Substitutions in a minibinder designed against ribosomal protein uS8

The target was the bacterial small ribosomal subunit protein uS8.

Target sequence: MDSISDLIVRIKNASDAEKDSVTISYSKIKAAVLDVLEKEGYVKSVTKRGKKIHKSIEIGLIYDQYGPRVKGVERVSKLSKRIYSGAADLKPVKHGHGMTILTTPKGVMTDREARKQKLGGELLFKIW

Starting binder sequence: GESREEMKARLTREIAGYEAKSAALVQERRATMALRPATSSEELIAEYDARLKELLNQRRETFELKMAASQELDQ

Backbone model:
Amino acid sequence: MDSISDLIVRIKNASDAEKDSVTISYSKIKAAVLDVLEKEGYVKSVTKRGKKIHKSIEIGLIYDQYGPRVKGVERVSKLSKRIYSGAADLKPVKHGHGMTILTTPKGVMTDREARKQKLGGELLFKIW
Amino acid sequence: GESREEMKARLTREIAGYEAKSAALVQERRATMALRPATSSEELIAEYDARLKELLNQRRETFELKMAASQELDQ
Repeated sequence: MDSISDLIVRIKNASDAEKDSVTISYSKIKAAVLDVLEKEGYVKSVTKRGKKIHKSIEIGLIYDQYGPRVKGVERVSKLSKRIYSGAADLKPVKHGHGMTILTTPKGVMTDREARKQKLGGELLFKIW
Repeated sequence: GESREEMKARLTREIAGYEAKSAALVQERRATMALRPATSSEELIAEYDARLKELLNQRRETFELKMAASQELDQ
């Protein structure tokens, strides 16, 4: 399982299990993705722990009284097949109730932000 | 005062305690949701929803205490 797939599956599984947090190994791409998810309200905290080659990230998960914030995740690009899209071709997720996370020349961002900035990029995953 | 080793032992116990309390709150939330009526009176549904919100608030408070203890332990 590639590192982005592992990240989103761990978040979804921990959310389904109603855990308060989940800890993963650090990487620059994971940290960048998590910063966007925190900004967009899919996770409540992103805490780096440890030093240098033993860095980890503890991810705080969000719930309301009826259940988890994260309802689903879907990997788009895979290491075996990368999926790209131009800004004009980005489509809403779940009729606007979710988002696509992508890499762009200006960094990791949501489909809405990429569309606003007229940037295309590699589609990483969808979350709702 | 408290030695560094005593502080680490205390914080480790506190974190384990917060984790146990959080797990108990999750179990109580699940039990409450299982009994929550879908088609009963608004008054009865409101009672279950108020309890669910109280459990959520306690869980959030417990998590913040765990995070504070974890941060102190890392220093």

All structures and binding outcomes described here came from computational prediction, and none was measured experimentally.

The first design, L56K+R59Y, was predicted to bind far more weakly than the starting binder, which remained the current lead. Binder Leu56 had rested against target Tyr63 and Asp64, while binder Arg59 had formed salt bridges with target Glu18 and Asp20, hydrogen-bonded to the Glu18 backbone and contacted Tyr63. The altered binder could not be placed reliably on the target. Loss of either the nonpolar packing or the charge pairing could have been responsible.

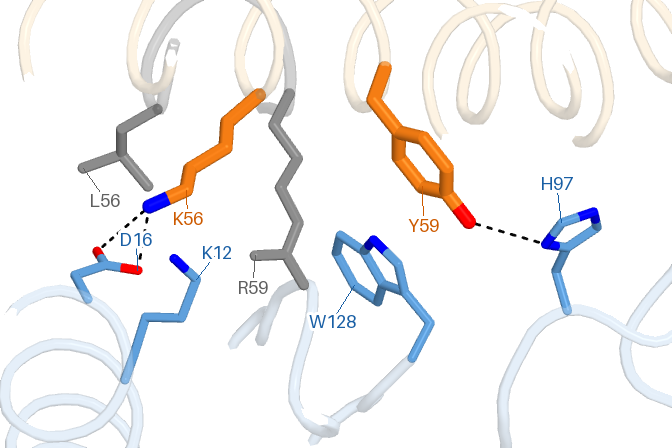
L56K+R59Y near target Lys12, Asp16, His97 and Trp128, with the old binder superimposed on the new pose (old side chains gray, new ones orange, target residues blue). Throughout, dashed lines are the polar contacts of just the one model drawn; the text follows the consensus of the predictions, so the two can differ.

R59Q+Q71V was also strongly disfavored by the calculation and was set aside. Binder Gln71 had only grazed target Arg49, so the larger loss probably lay at binder position 59, where glutamine could offer hydrogen bonds but no positive charge for the target's acidic loop. No dependable binding geometry emerged against which to check this inference.

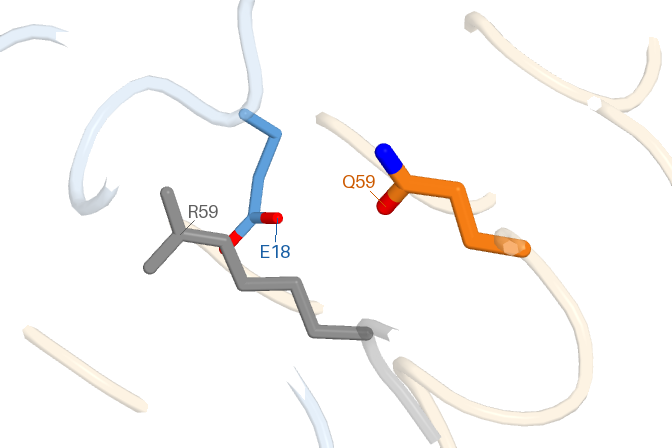
R59Q and target Glu18, with the old binder superimposed on the new pose.

With Q71D, predicted affinity increased, and this design became the current lead. The marginal contact of binder Gln71 with target Arg49 gave way to a salt bridge from Asp71. Binder Asp74 gave up its own salt bridge to that arginine, but lay against it and gained a hydrogen bond to the backbone of target Gly50. An additional carboxylate apparently suited this basic part of the target.

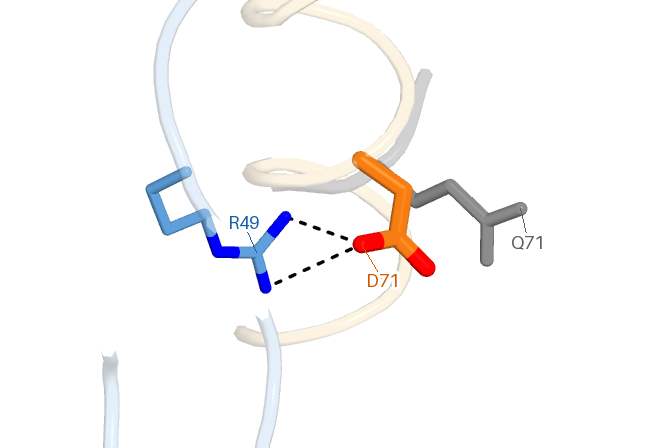
Q71D on the binder, shown with target Arg49.

R60N+S70K was predicted to strengthen binding further, and both substitutions joined Q71D in the current lead. Whereas binder Ser70 had scarcely reached target Arg49, Lys70 lay alongside it and formed a salt bridge with target Glu58. Binder Asn60 lost the hydrogen bond that arginine had made to the backbone of target Tyr63 and only brushed target Lys44. Elsewhere, binder Lys66 switched from target Glu58 to Asp20, binder Arg59 lost its salt bridge to target Glu18, and binder Arg30 lost its hydrogen bond to the backbone of target Asp16. The new charge pair at Lys70 was a plausible source of the gain, although neither substitution was tested alone.

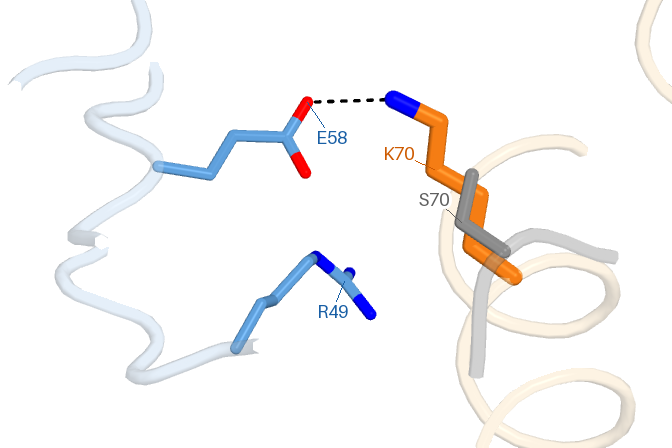
S70K on the binder, shown with target Arg49 and Glu58.

R29H was predicted to be neutral and was not kept. Binder Arg29 had formed a salt bridge with target Glu18; histidine instead contacted target Gln65 and hydrogen-bonded to its backbone. Several neighboring contacts shifted as well: binder Arg59 regained its salt bridge to target Glu18, for example, while binder Ser22 lost its hydrogen bond to target Asp20. The gains and losses may have roughly canceled.

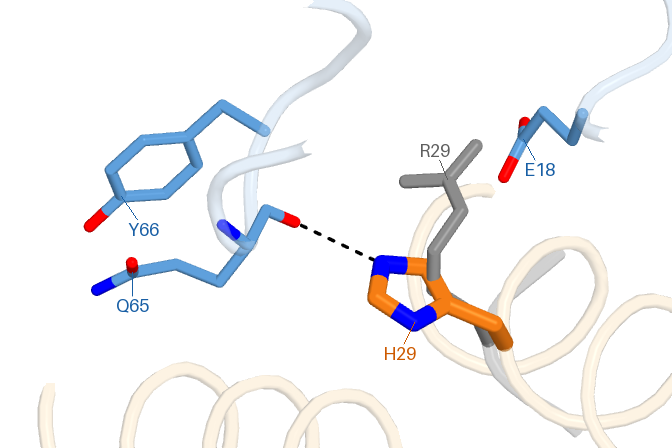
R29H on the binder, shown with target Glu18, Gln65 and Tyr66.

The calculation favored P37N, which was carried forward with Q71D, R60N and S70K as the current lead. Neither proline nor asparagine at this position in the binder's first helix made a persistent contact with the target, so the contacts did not explain the gain. Proline restricts the backbone and lacks an amide hydrogen, and its removal may have eased the local helical geometry.

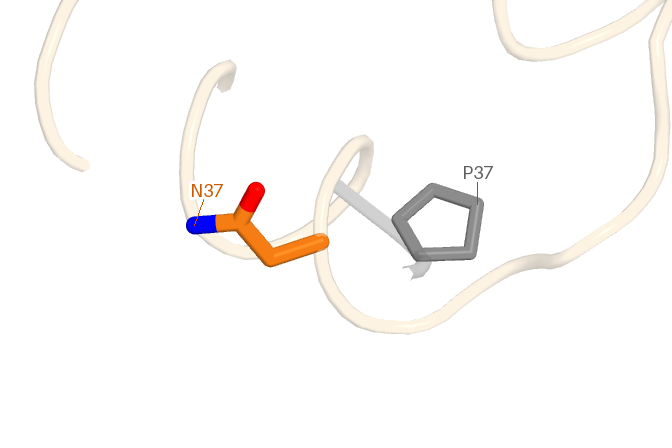
P37N on the binder, with no target residue close enough to be drawn.

Predicted affinity decreased sharply with R59Y+K66R, and the design was dropped. Binder Tyr59 still contacted target Tyr63 and hydrogen-bonded to the target backbone, now at Glu18 and Asp20 instead of Glu18 and Lys19, but could not reproduce arginine's salt bridge to Asp20. Binder Arg66 kept the pairing with target Asp20 and added a salt bridge to Glu58 and a hydrogen bond to Ser21. Because position 66 gained interactions, the lost charge at position 59 seemed the likelier cause, though binder Lys70 also came close to the like charge of target Arg49.

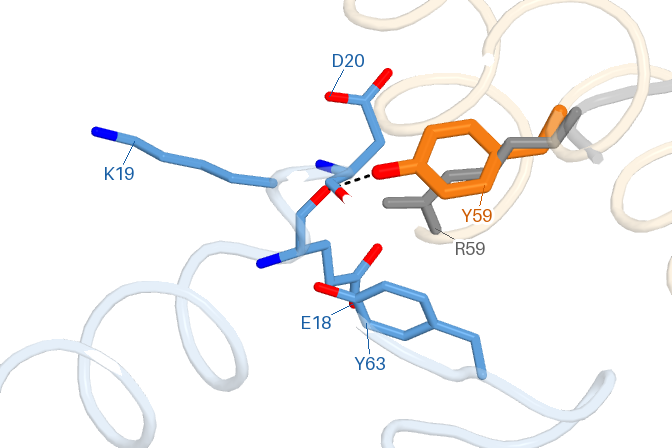
R59Y on the binder, shown with target Glu18, Lys19, Asp20 and Tyr63.

K70H was predicted to weaken binding, leaving the current lead unchanged. Binder His70 stayed against target Arg49 but lost the salt bridge to target Glu58, and binder Lys66 no longer paired with target Asp20. Histidine is shorter than lysine and mostly uncharged at neutral pH, which suggested that reach and charge mattered here beyond simple contact.

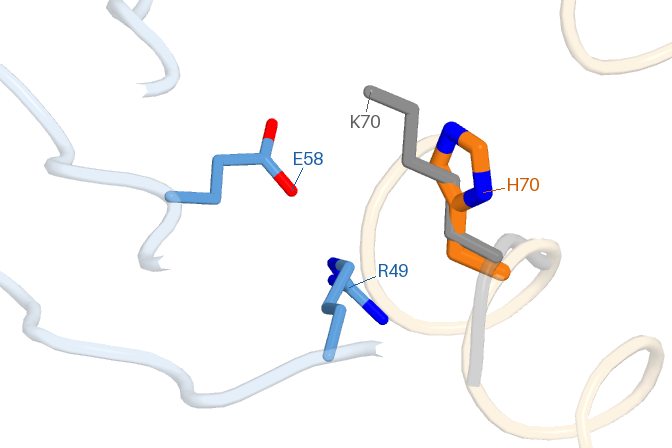
K70H on the binder, shown with target Arg49 and Glu58.

By the model, R36L+D49T was less likely to bind than the current lead and was not adopted. Binder Arg36 and Asp49 had both lain against target Tyr66, with Asp49 also hydrogen-bonding to it. Leucine and threonine made only glancing contact with the tyrosine. A looser hold on this loop residue probably accounted for the decline, but the share of each substitution was unresolved.

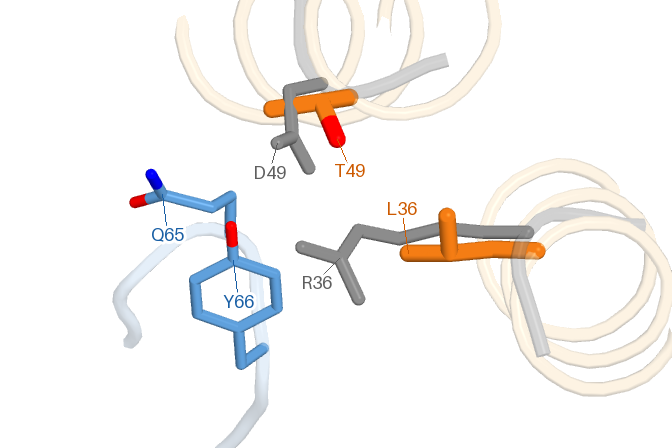
R36L+D49T on the binder, shown with target Gln65 and Tyr66.

R59D was predicted to be severely deleterious and was discarded. In the current lead, binder Arg59 paired with target Asp20, hydrogen-bonded to the backbone of target Glu18 and Lys19, and contacted target Tyr63. With aspartate, the model found no reliable arrangement of the complex. A short, negative side chain would be expected to lose these bonds and repel the acidic loop, and this single substitution isolated the importance of position 59.

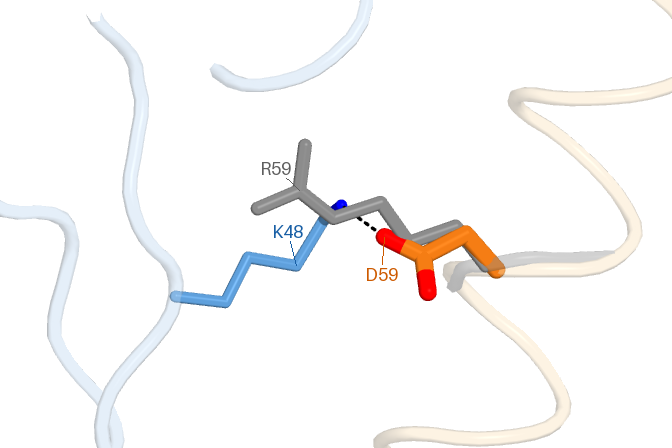
R59D and target Lys48, with the old binder superimposed on the new pose.

Q58L left predicted affinity essentially unchanged and was not retained. Although adjacent to Arg59 in the binder's second helix, position 58 made no lasting contact with the target as either glutamine or leucine. Consecutive residues in a helix point in different directions, which probably explained why such close neighbors differed so much in sensitivity.

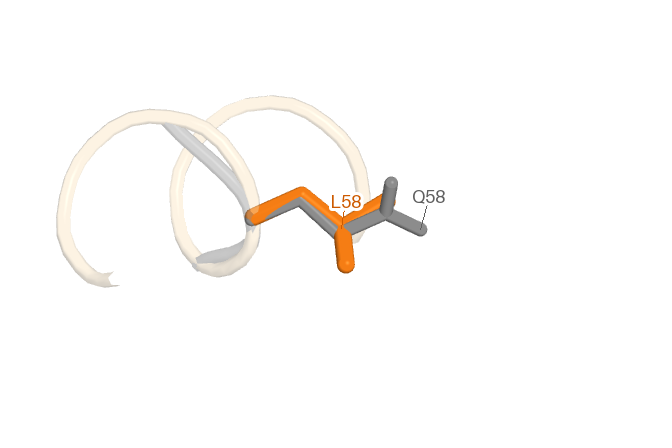
Q58L on the binder, with no target residue near enough to be shown.

D49A+K70F was heavily disfavored by the calculation, and the current lead stood. Binder Ala49 lost the hydrogen bond and packing that aspartate had made with target Tyr66. The binder adopted a different pose, in which Phe70 met target His95 instead of Arg49 and Glu58. Removing polar anchors from widely separated parts of the second helix may have left too little to hold the original orientation.

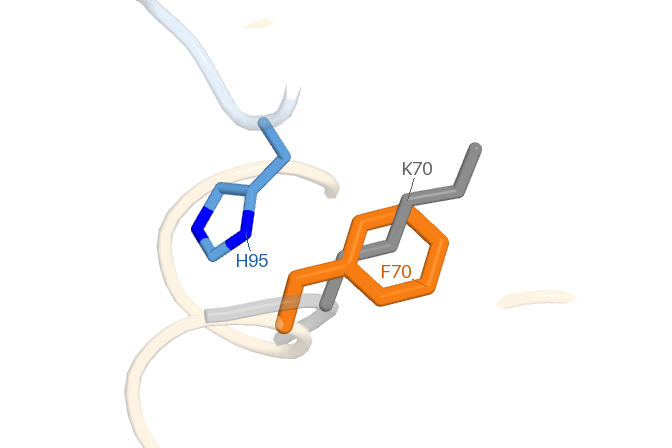
K70F and target His95, with the old binder superimposed on the new pose.

L56F+K70I was predicted to weaken binding greatly and was not carried forward. Binder Phe56 preserved leucine's contacts with target Tyr63 and Asp64 and extended to Gln65, which binder Leu52 ceased to touch. Binder Ile70 lost its hold on both target Arg49 and Glu58. That loss was consistent with the other replacements of Lys70, although crowding by the larger ring at position 56 could also have contributed.

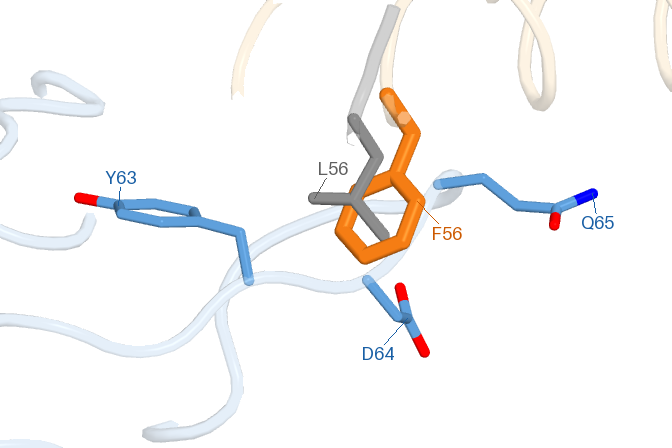
L56F on the binder, shown with target Tyr63, Asp64 and Gln65.

A large decrease in predicted affinity followed F63N, so phenylalanine was kept. Binder Phe63 had spanned target Asp20 and Lys44, whereas asparagine maintained contact only with Asp20. The broad aromatic ring probably covered the nonpolar portions of these charged residues in a way that a small amide could not. New polar contacts from binder Arg29 and Arg59 did not compensate.

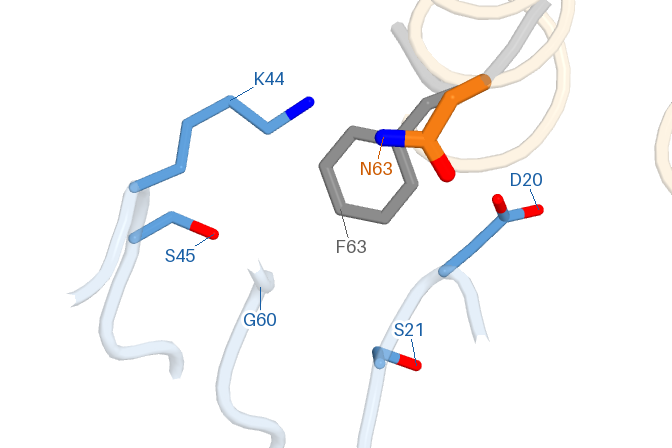
F63N on the binder, shown with target Asp20, Ser21, Lys44, Ser45 and Gly60.

V26H made the design much less likely to bind, by the model, and was rejected. Like valine, His26 in the binder's first helix lay against target Glu18, and it even added a hydrogen bond to that residue. Binder Arg59 gained a salt bridge to target Glu18 but lost contact with target Tyr63. The bulkier side chain may have disturbed the seating of Arg59, although the contacts did not readily explain the size of the effect.

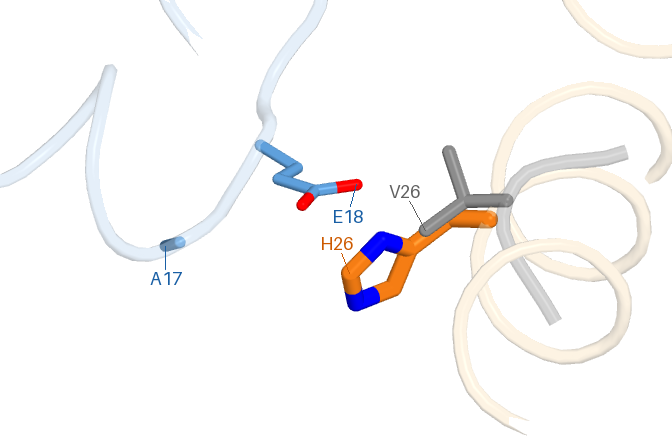
V26H on the binder, shown with target Ala17 and Glu18.

M33V was predicted to be deleterious, and the current lead was again retained. Binder Met33 had lightly touched target Gln65 and Tyr66, while the shorter valine made no stable contact. Those peripheral interactions may have been useful, or the β-branched valine may have suited the first helix less well than methionine.

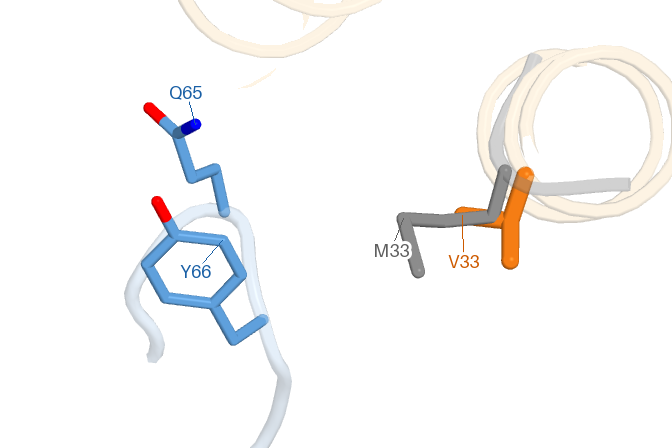
M33V on the binder, shown with target Gln65 and Tyr66.

The calculation neither favored nor disfavored R29K, which was not adopted. Binder Lys29 preserved the salt bridge with target Glu18, lay against target Glu18 and Tyr66, and hydrogen-bonded to the Tyr66 backbone. Together with R29H, this suggested that the position could accommodate different polar side chains without much benefit from their added contacts.

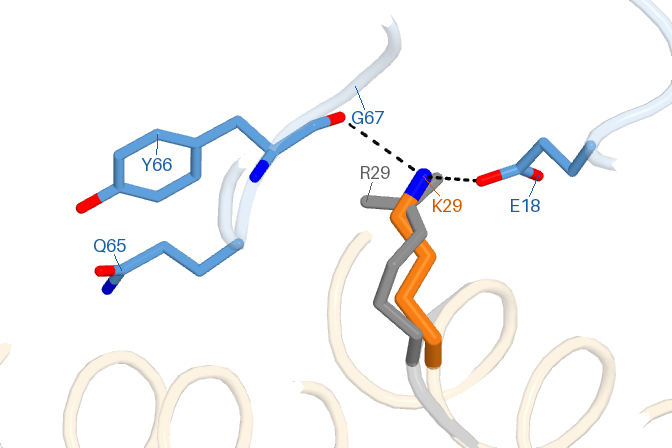
R29K on the binder, shown with target Glu18, Gln65, Tyr66 and Gly67.

The best design overall was P37N+R60N+S70K+Q71D. It was predicted to bind far more strongly than the starting binder, and its interface was modeled with confidence.

Final binder sequence: GESREEMKARLTREIAGYEAKSAALVQERRATMALRNATSSEELIAEYDARLKELLNQRNETFELKMAAKDELDQ

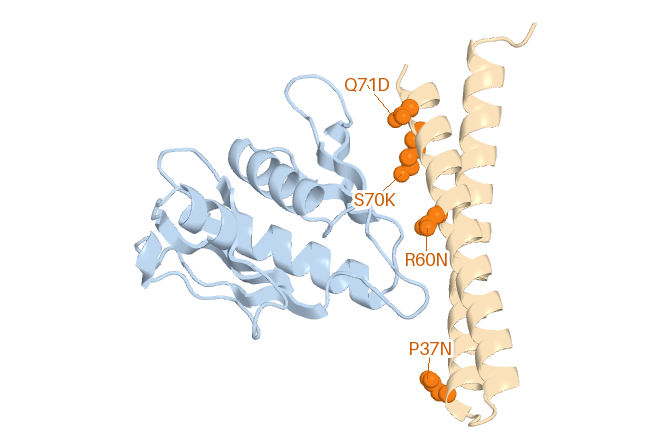
The whole final complex, with the target in pale blue, the binder in pale orange and the side chains that differ from the start as orange spheres.

Taken together, the predictions favored a binder whose charges complemented those of the target. The clearest requirement was arginine at binder position 59, facing the target loop from Glu18 to Asp20, which binder Ser22, Arg29, Arg30 and Lys66 also engaged. Farther along the second helix, the preferred arrangement placed lysine at binder position 70 against target Glu58, and aspartate at position 71, alongside Asp74, against target Arg49. Asparagine was favored over proline at binder position 37, away from the target. Binder Asn60 hydrogen-bonded to target Lys44 in the final model, but its own contribution was not isolated.

The predictions also favored well-fitted packing around these charge pairs: an aromatic ring at binder position 63, a compact valine at 26 and methionine over valine at 33. Evidence from paired substitutions was compatible with keeping binder Leu56 against target Tyr63 and Asp64, and binder Arg36 and Asp49 against target Tyr66. Binder positions 29 and 58 tolerated the changes tried. The calculations argued against removing the positive charge at binder position 59 or 70, placing a small polar residue at 63 or a bulkier polar one at 26, and loosening the hold on target Tyr66. Additional contacts alone were not a dependable sign of higher predicted affinity.